# Nanobody mutations against a bacterial AIG2-like protein

The target is a bacterial gamma-glutamylcyclotransferase AIG2-like domain-containing protein.

Target sequence: MLYFAYGSNMDWEQMRQRCPSAKFVSIAKLKDYRFAIARTSHSRGCGSAGVLPQAGANVWGIVYEIDAKDFGPLDAAEDFVPGRGKNSYTRRECTVYADGDEGKTFLVSLYFPEVEENPPLPNAEYKRLIVGGARHWRLPQGYVVELERMKVAKDGKGRIRR

Starting nanobody, numbered sequentially along the chain: QVQLVESGGGLVQVGGSLRLSCVVSGSIRRLRYVGWYRQAPGKRREMVADINFDGTIDYAGSVKGRFTISRDNAKKTSYLQMNNVKPEDTGVYYCRLIRYGEYWGQGTQVTVSS

Co-folded model of the target and the binder:
């Protein structure tokens, strides 16, 4: 089964620990969405990543192949319970483009946030996982630069800091 | 089945030049991402240079202006031209390919001597 990671699961070490079956397949582009810090992660104590609809924008990420049984750990990490009415993230299927090639598609599972109006800032550790994963897998340089501009809370609690 | 074979390593004098090659065989029809990494004894493997899938080229600061990466899709080969080599360039050099999977070569030793 294919899974599209756009957040901290782009960090290969974290992904391998959550999903031991994970195999790297491709970098890919999700069209008509933008990357944002979208909600609180209570487990991390800070803002956490999401994808929000936006015509003309793109989100870059990693397509992994994983065994179906490893979706349990992913669902748990995203605070998603199938059939539950209130979740932090919901797993759905989307089309993504391999290497950004619009002639090569994957049907992938990914996690969409329950969006908060004023999410807290992410912490430095969370940002490091995202930026480090993007660098490791060599996402487009312009996209990596935009991720590097992510503002973070200095104390790791998601409070606004200057 | 994708195999990467590095060649061109060896002993080179400080200030000298060496050209490394990485030949790709198997099911890959076209090189997109190609990279060169190196590992000195007791150190982590580090990126030296790469050509990304969109054709952009990046170099580690320690080799910028001295090394040149290129690829030849007709030969399915990546090259690393190493000029004005220094003792700190000593290590095992590995090529990396990302194309529906991640692939590494076996490595080729480069030893810079005075």
């Amino acid at each position: 089964m294919l899974y599209f990671a756009y957040g901290s699961n782009m960090d290969w070490e974290q992904m391998r620990q959550r999903c031991p079956s994970a195999k790297f397949v491709s970098i890919a582009k999700l069209k008509d969405y933008r990357f944002a810090i979208a909600r609180t992660s209570h487990s991390r104590g800070c803002g956490s990543a999401g994808v929000l609809p936006q015509a003309g924008a793109n989100v870059w990420g990693i397509v992994y192949e994983i065994d179906a049984k490893d979706f349990g750990p992913l669902d748990a990490a995203e605070d998603f319970v199938p059939g539950r009415g209130k979740n932090s993230y919901t797993r759905r299927e989307c089309t993504v483009y391999a290497d950004g090639d619009e002639g090569k598609t994957f049907l992938v599972s990914l996690y969409f946030p329950e969006v908060e109006e004023n999410p807290p800032l992410p912490n430095a550790e969370y940002k490091r996982l995202i930026v480090g994963g993007a660098r490791h897998w060599r996402l487009p340089q312009g996209y990596v630069v935009e991720l590097e501009r992510m503002k973070v809370a200095k104390d790791g609690k998601g409070r606004i800091r200057r | 089945q994708v195999q990467l074979v590095e060649s061109g390593g060896g002993l080179v004098q400080v200030g000298g030049s060496l050209r490394l090659s990485c030949v790709v065989s198997g099911s890959i029809r076209r090189l997109r991402y190609v990279g060169w990494y190196r590992q000195a004894p007791g150190k982590r493997r580090e990126m030296v240079a790469d050509i990304n899938f969109d054709g952009t080229i990046d170099y580690a600061g320690s080799v910028k202006g001295r090394f040149t990466i290129s690829r030849d899709n007709a030969k399915k080969t990546s090259y690393l031209q190493m000029n004005n080599v220094k003792p700190e360039d000593t290590g095992v050099y590995y090529c990396r390919l990302i194309r529906y999977g991640e692939y590494w070569g076996q490595g080729t030793q480069v030893t810079v001597s005075s």

All structures and binding outcomes here are computed predictions rather than measurements.

1. The N52D+F53M+G101D variant, set against the starting sequence, is predicted to be a far weaker binder. Originally, the binder's CDR2 hydrogen-bonds to the backbone of target Arg138 through Asn52 and sets Phe53 against target Ile27, Trp60, Asp99 and Pro140. Gly101 in CDR3 shares a backbone hydrogen bond with target Val25. The variant has no reliable docked position, and any of the three mutations could be responsible. The start remains the parent sequence.

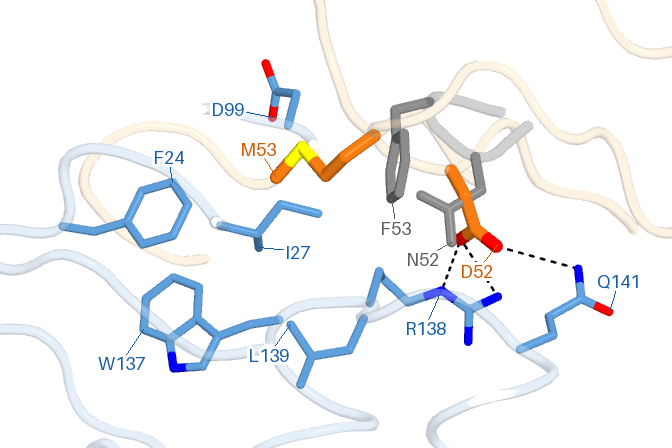
F53M and N52D near target residues including Ile27, Asp99 and Arg138, with old side chains gray, new ones orange and target residues blue. Throughout, dashed lines are the polar contacts of just the one model drawn; the text counts only contacts that most of the models share.

2. In the modelled complex, R96K+I98T binds far less favorably than the parent sequence and is dropped. In the binder's CDR3, Arg96 normally hydrogen-bonds to the backbone of target His136, and Ile98 rests on target Phe24. Lysine has less reach than arginine and threonine less nonpolar surface than isoleucine, and either loss might explain why no convincing complex emerges.

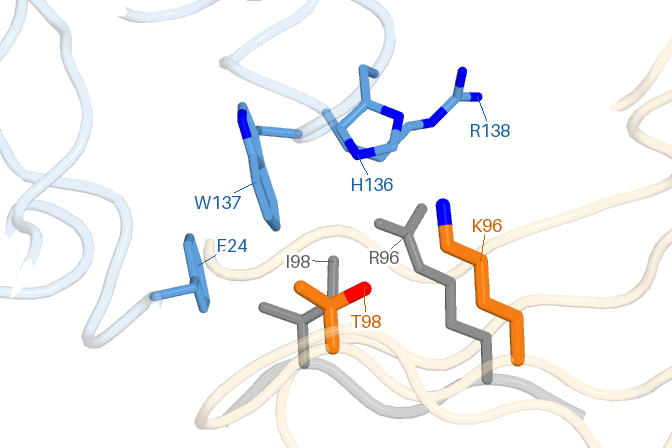
I98T and R96K with target Phe24, His136, Trp137 and Arg138.

3. The predicted consequence of D58N is weakened binding, so the parent sequence stays. Binder Asp58, in CDR2, forms a salt bridge with target Arg138, whereas asparagine only grazes that arginine and target Gln141. The two side chains are nearly the same size, which points to the negative charge as the useful feature.

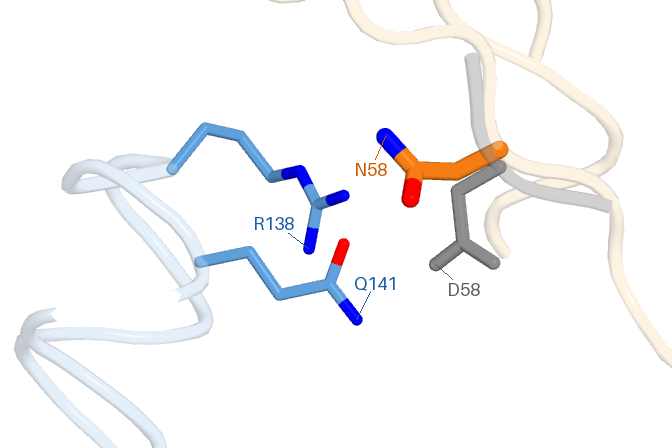
D58N with target Arg138 and Gln141.

4. Put simply, E102L is expected to make the nanobody stick less tightly, and it is not kept. Glu102 in CDR3 lies against target Trp137, but the leucine variant docks differently, with the new side chain on target Val25. Because the whole binder moves, the loss is hard to assign to one contact.

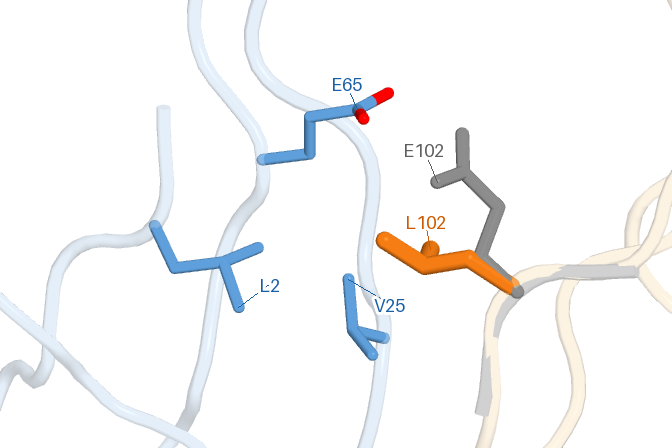
E102L, with the old binder laid onto the new pose, beside target Leu2, Val25 and Glu65.

5. For I57T, the computed change in binding is an increase. Ile57 in CDR2 has no lasting contact with the target, and threonine only brushes target Gln141. The gains appear in CDR3, where Ile98 now meets target Trp137 and Tyr100 adds a backbone hydrogen bond to target Val25. The benefit may therefore be indirect, through how the binder settles onto the surface. This variant becomes the parent sequence.

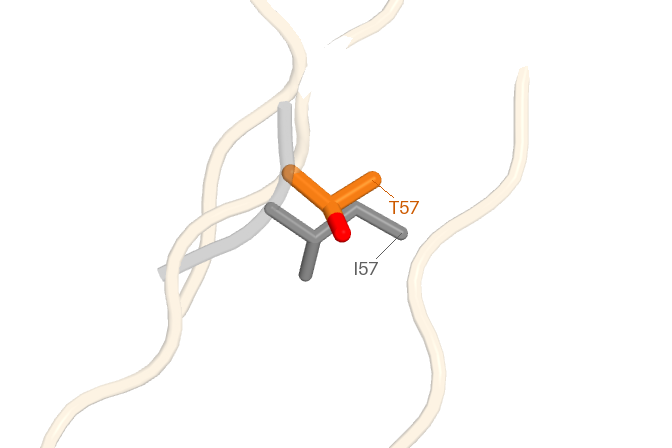
I57T, with no target residue close enough to be drawn.

6. Set against the parent sequence, R29S+I98L is a stronger predicted binder, and both mutations are carried forward. Position 29, in CDR1, makes no steady contact as either residue. Binder Ile98 touches target Phe24, Trp137 and Arg138, while leucine keeps just the two aromatics. Leucine's different branching may suit those rings, but this step cannot separate the two mutations.

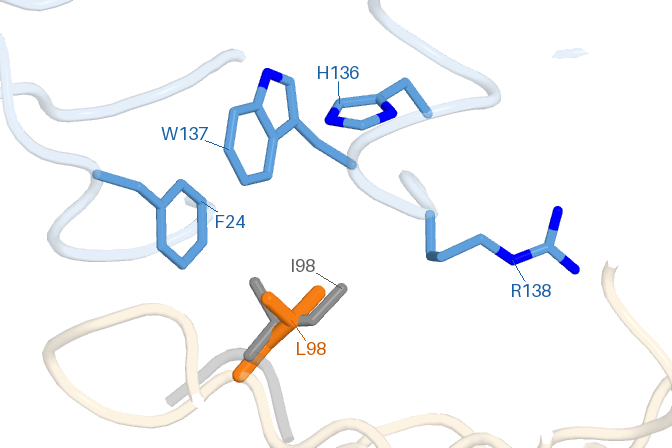
I98L with target Phe24, His136, Trp137 and Arg138.

7. Modelled with the target, R32K+G101F binds far less favorably than the parent sequence and is discarded. Beforehand, Arg32 in CDR1 pairs with target Asp99, and binder Gly101 bonds to the backbone of target Val25. Afterward the nanobody cannot be placed with confidence. A phenyl ring may not fit where two backbones approach so closely, although the mutations are not separated here.

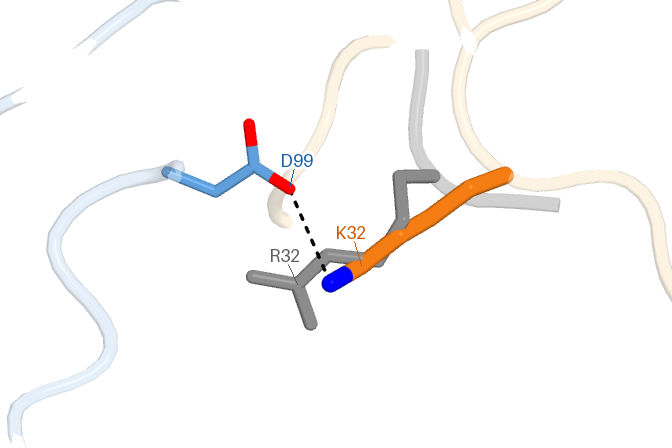
R32K with target Asp99.

8. The expected consequence of D50T is greatly weakened binding, and the parent sequence stands. Asp50 in CDR2 supplies the other salt bridge to target Arg138, and with threonine there is no dependable binding mode. Together with step 3, this suggests that the arginine needs both binder carboxylates and that a neutral polar group is a poor substitute.

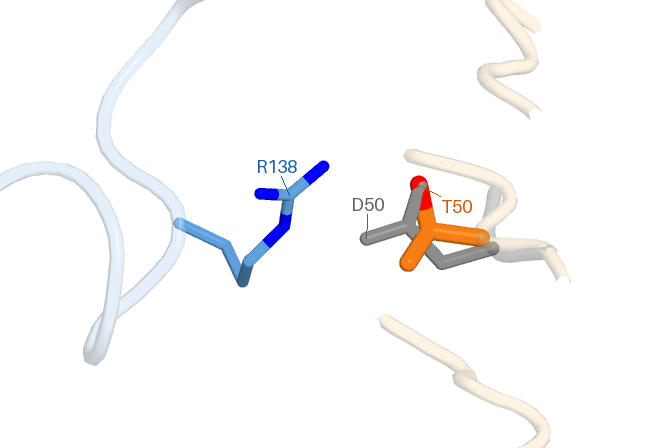
D50T, laid onto the earlier design's pose, with target Arg138.

9. In plain terms, L98G is predicted to make the binder hold far less tightly, so leucine stays. Glycine removes the entire side chain that covers target Phe24 and Trp137, and no well-defined complex remains. Lost hydrophobic packing is the likely cause, perhaps compounded by a more flexible CDR3.

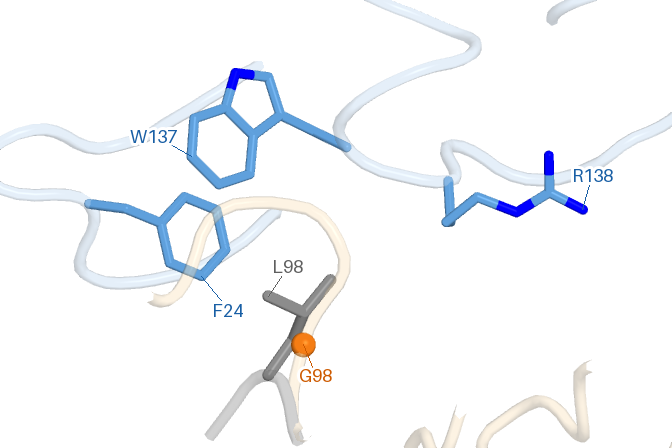
L98G, laid onto the earlier design's pose, with target Phe24, Trp137 and Arg138.

10. For T57V+R96F, the predicted change in binding is a large decrease, and neither mutation is kept. Binder Thr57 has no persistent contact in the parent sequence, whereas binder Arg96 donates a hydrogen bond to the backbone of target His136. Phenylalanine cannot do that, making it the likelier reason the docking becomes uncertain, though valine might also undo the gain from step 5.

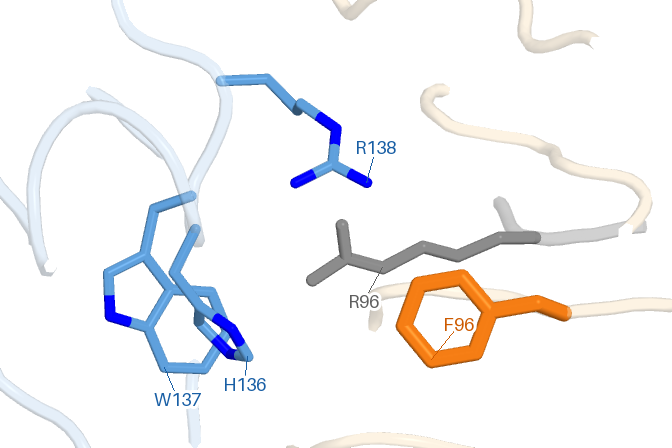
R96F with target His136, Trp137 and Arg138.

11. The R32K+Y33N variant, compared with the parent sequence, is predicted to be a roughly equivalent binder. In CDR1, the salt bridge from Arg32 to target Asp99 fades to a glancing contact with lysine. Asn33 lies against target Arg138 as the tyrosine does, so the ring seems dispensable, and binder Leu98 picks up contact with the same arginine. Losses and gains may cancel. The parent sequence is unchanged.

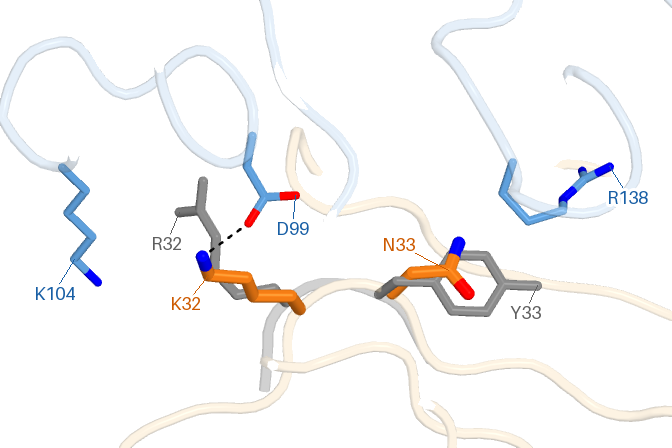
R32K and Y33N with target Asp99, Lys104 and Arg138.

12. In the computed complex, D58I binds far less favorably than the parent sequence and is set aside. Isoleucine cannot replace the salt bridge to target Arg138, and the binder finds no reliable position. The penalty is larger than for asparagine in step 3, plausibly because isoleucine gives up polarity as well as charge.

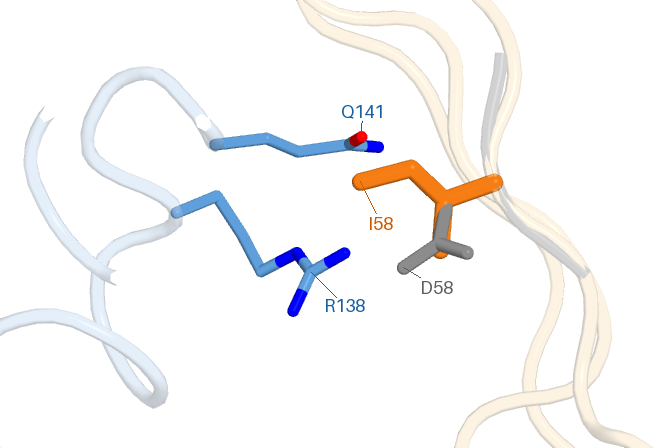
D58I, laid onto the earlier design's pose, with target Arg138 and Gln141.

13. The modelled consequence of R32K+Y33N+R99H is strengthened binding, and all three mutations enter the parent sequence. In CDR3, replacing Arg99 with histidine removes a salt bridge to target Asp99 and leaves no stable contact. Binder Lys32, however, now bridges to that aspartate and hydrogen-bonds to target Ser26, while binder Asn33 and Leu98 both touch target Arg138. Only R99H distinguishes this variant from step 11, so it accounts for the gain in this background. Perhaps removing a competing positive charge lets the lysine settle in.

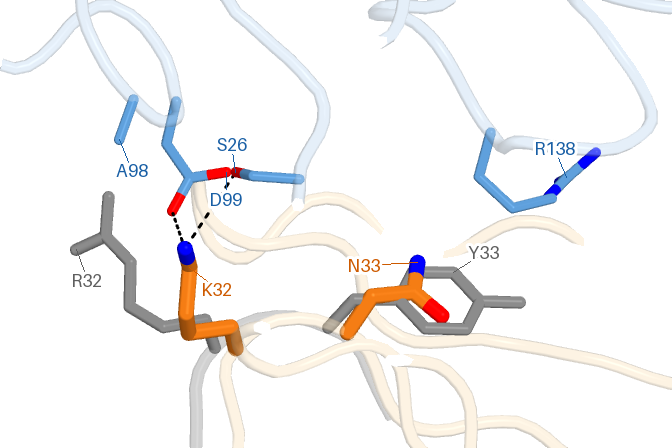
R32K and Y33N with target Ser26, Ala98, Asp99 and Arg138.

14. Simply put, N52D+F53D+R96I is expected to make the nanobody stick far less tightly, and it is dropped. The mutations replace the side chains that bond to the backbones of target Arg138 and His136, along with the ring covering target Ile27, Trp60 and Pro140. No credible docking results. An aspartate facing that nonpolar patch, beside target Asp99, is probably unfavorable, but its share of the loss is unknown.

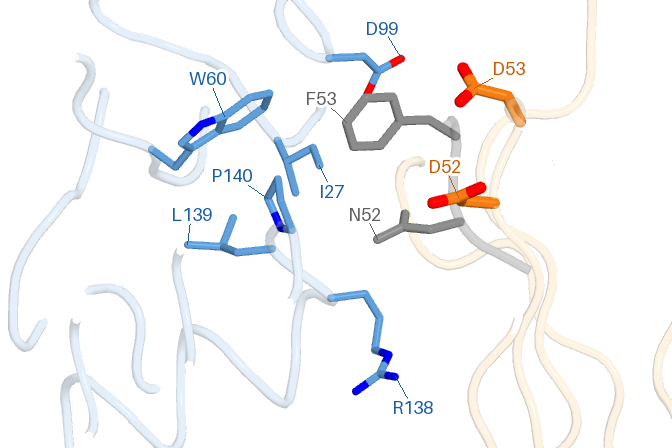
F53D and N52D, laid onto the earlier design's pose, with target residues including Ile27, Trp60, Asp99, Arg138 and Pro140.

15. For N33T+E102D, computed binding shows a large decrease, so the parent sequence is retained. Binder position 33 still meets target Arg138, and binder position 102 still lies against target Phe24 and Trp137. The contacts do not explain this result.

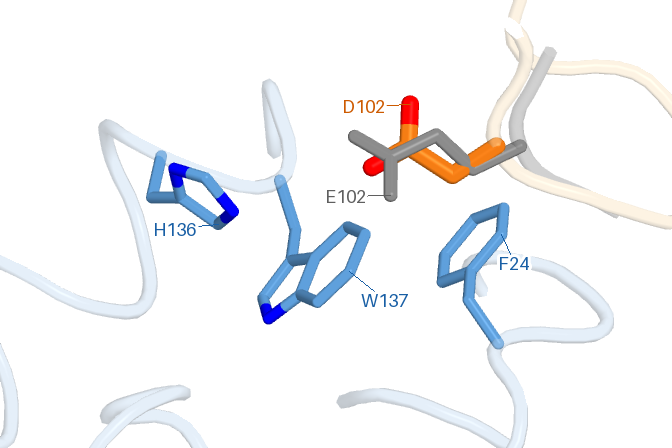
E102D with target Phe24, His136 and Trp137.

16. The R96N variant, set against the parent sequence, is a far weaker predicted binder and is not adopted. Asparagine is probably too short to reproduce the arginine's hydrogen bond to the backbone of target His136, and the complex loses its defined arrangement. This step isolates binder position 96, and suggests that losing the arginine also contributes in steps 2, 10 and 14.

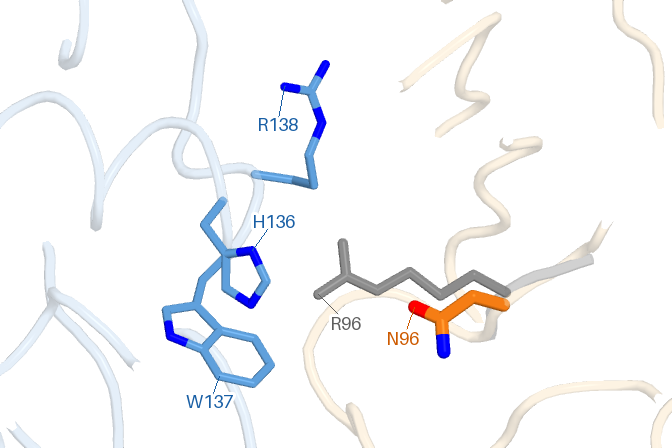
R96N, laid onto the earlier design's pose, with target His136, Trp137 and Arg138.

The best design overall comes from step 13 and carries R29S+R32K+Y33N+I57T+I98L+R99H. It is predicted to bind far better than the start, with a confidently modelled interface.

Final sequence: QVQLVESGGGLVQVGGSLRLSCVVSGSISRLKNVGWYRQAPGKRREMVADINFDGTTDYAGSVKGRFTISRDNAKKTSYLQMNNVKPEDTGVYYCRLLHYGEYWGQGTQVTVSS

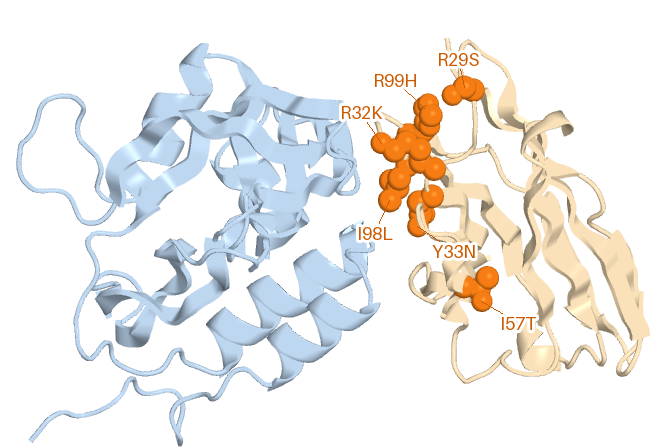
The whole final complex, with the target pale blue, the binder pale orange and the side chains that differ from the start as orange spheres.

The predictions favor a binder that surrounds target Arg138, with carboxylates from Asp50 and Asp58 on its charged group and Asn52 bonded to its backbone. They also favor the long hydrogen-bond donor of binder Arg96 reaching target His136. Two nonpolar patches call for hydrophobic cover, with binder Leu98 on target Phe24 and Trp137, and binder Phe53 on target Ile27, Trp60 and Pro140. Further along CDR3, Tyr100 and Gly101 pair with the backbone of target Val25, the tyrosine rests on target Lys104 and Phe106, and Glu102 lies against target Phe24 and Trp137. The evidence for binder Asn52, Phe53 and Gly101 comes only from combined mutations, and Tyr100 is untested.

Near target Asp99, the favored binder combination is Lys32, Asn33 and His99, and at the edge of the interface threonine is preferred to isoleucine at binder position 57. The predictions argue against neutralizing binder Asp50 or Asp58, replacing Arg96, stripping the side chain from Leu98 or swapping Glu102 for leucine. Less certainly, they also argue against adding charge at binder positions 52 and 53, or bulk or charge at Gly101.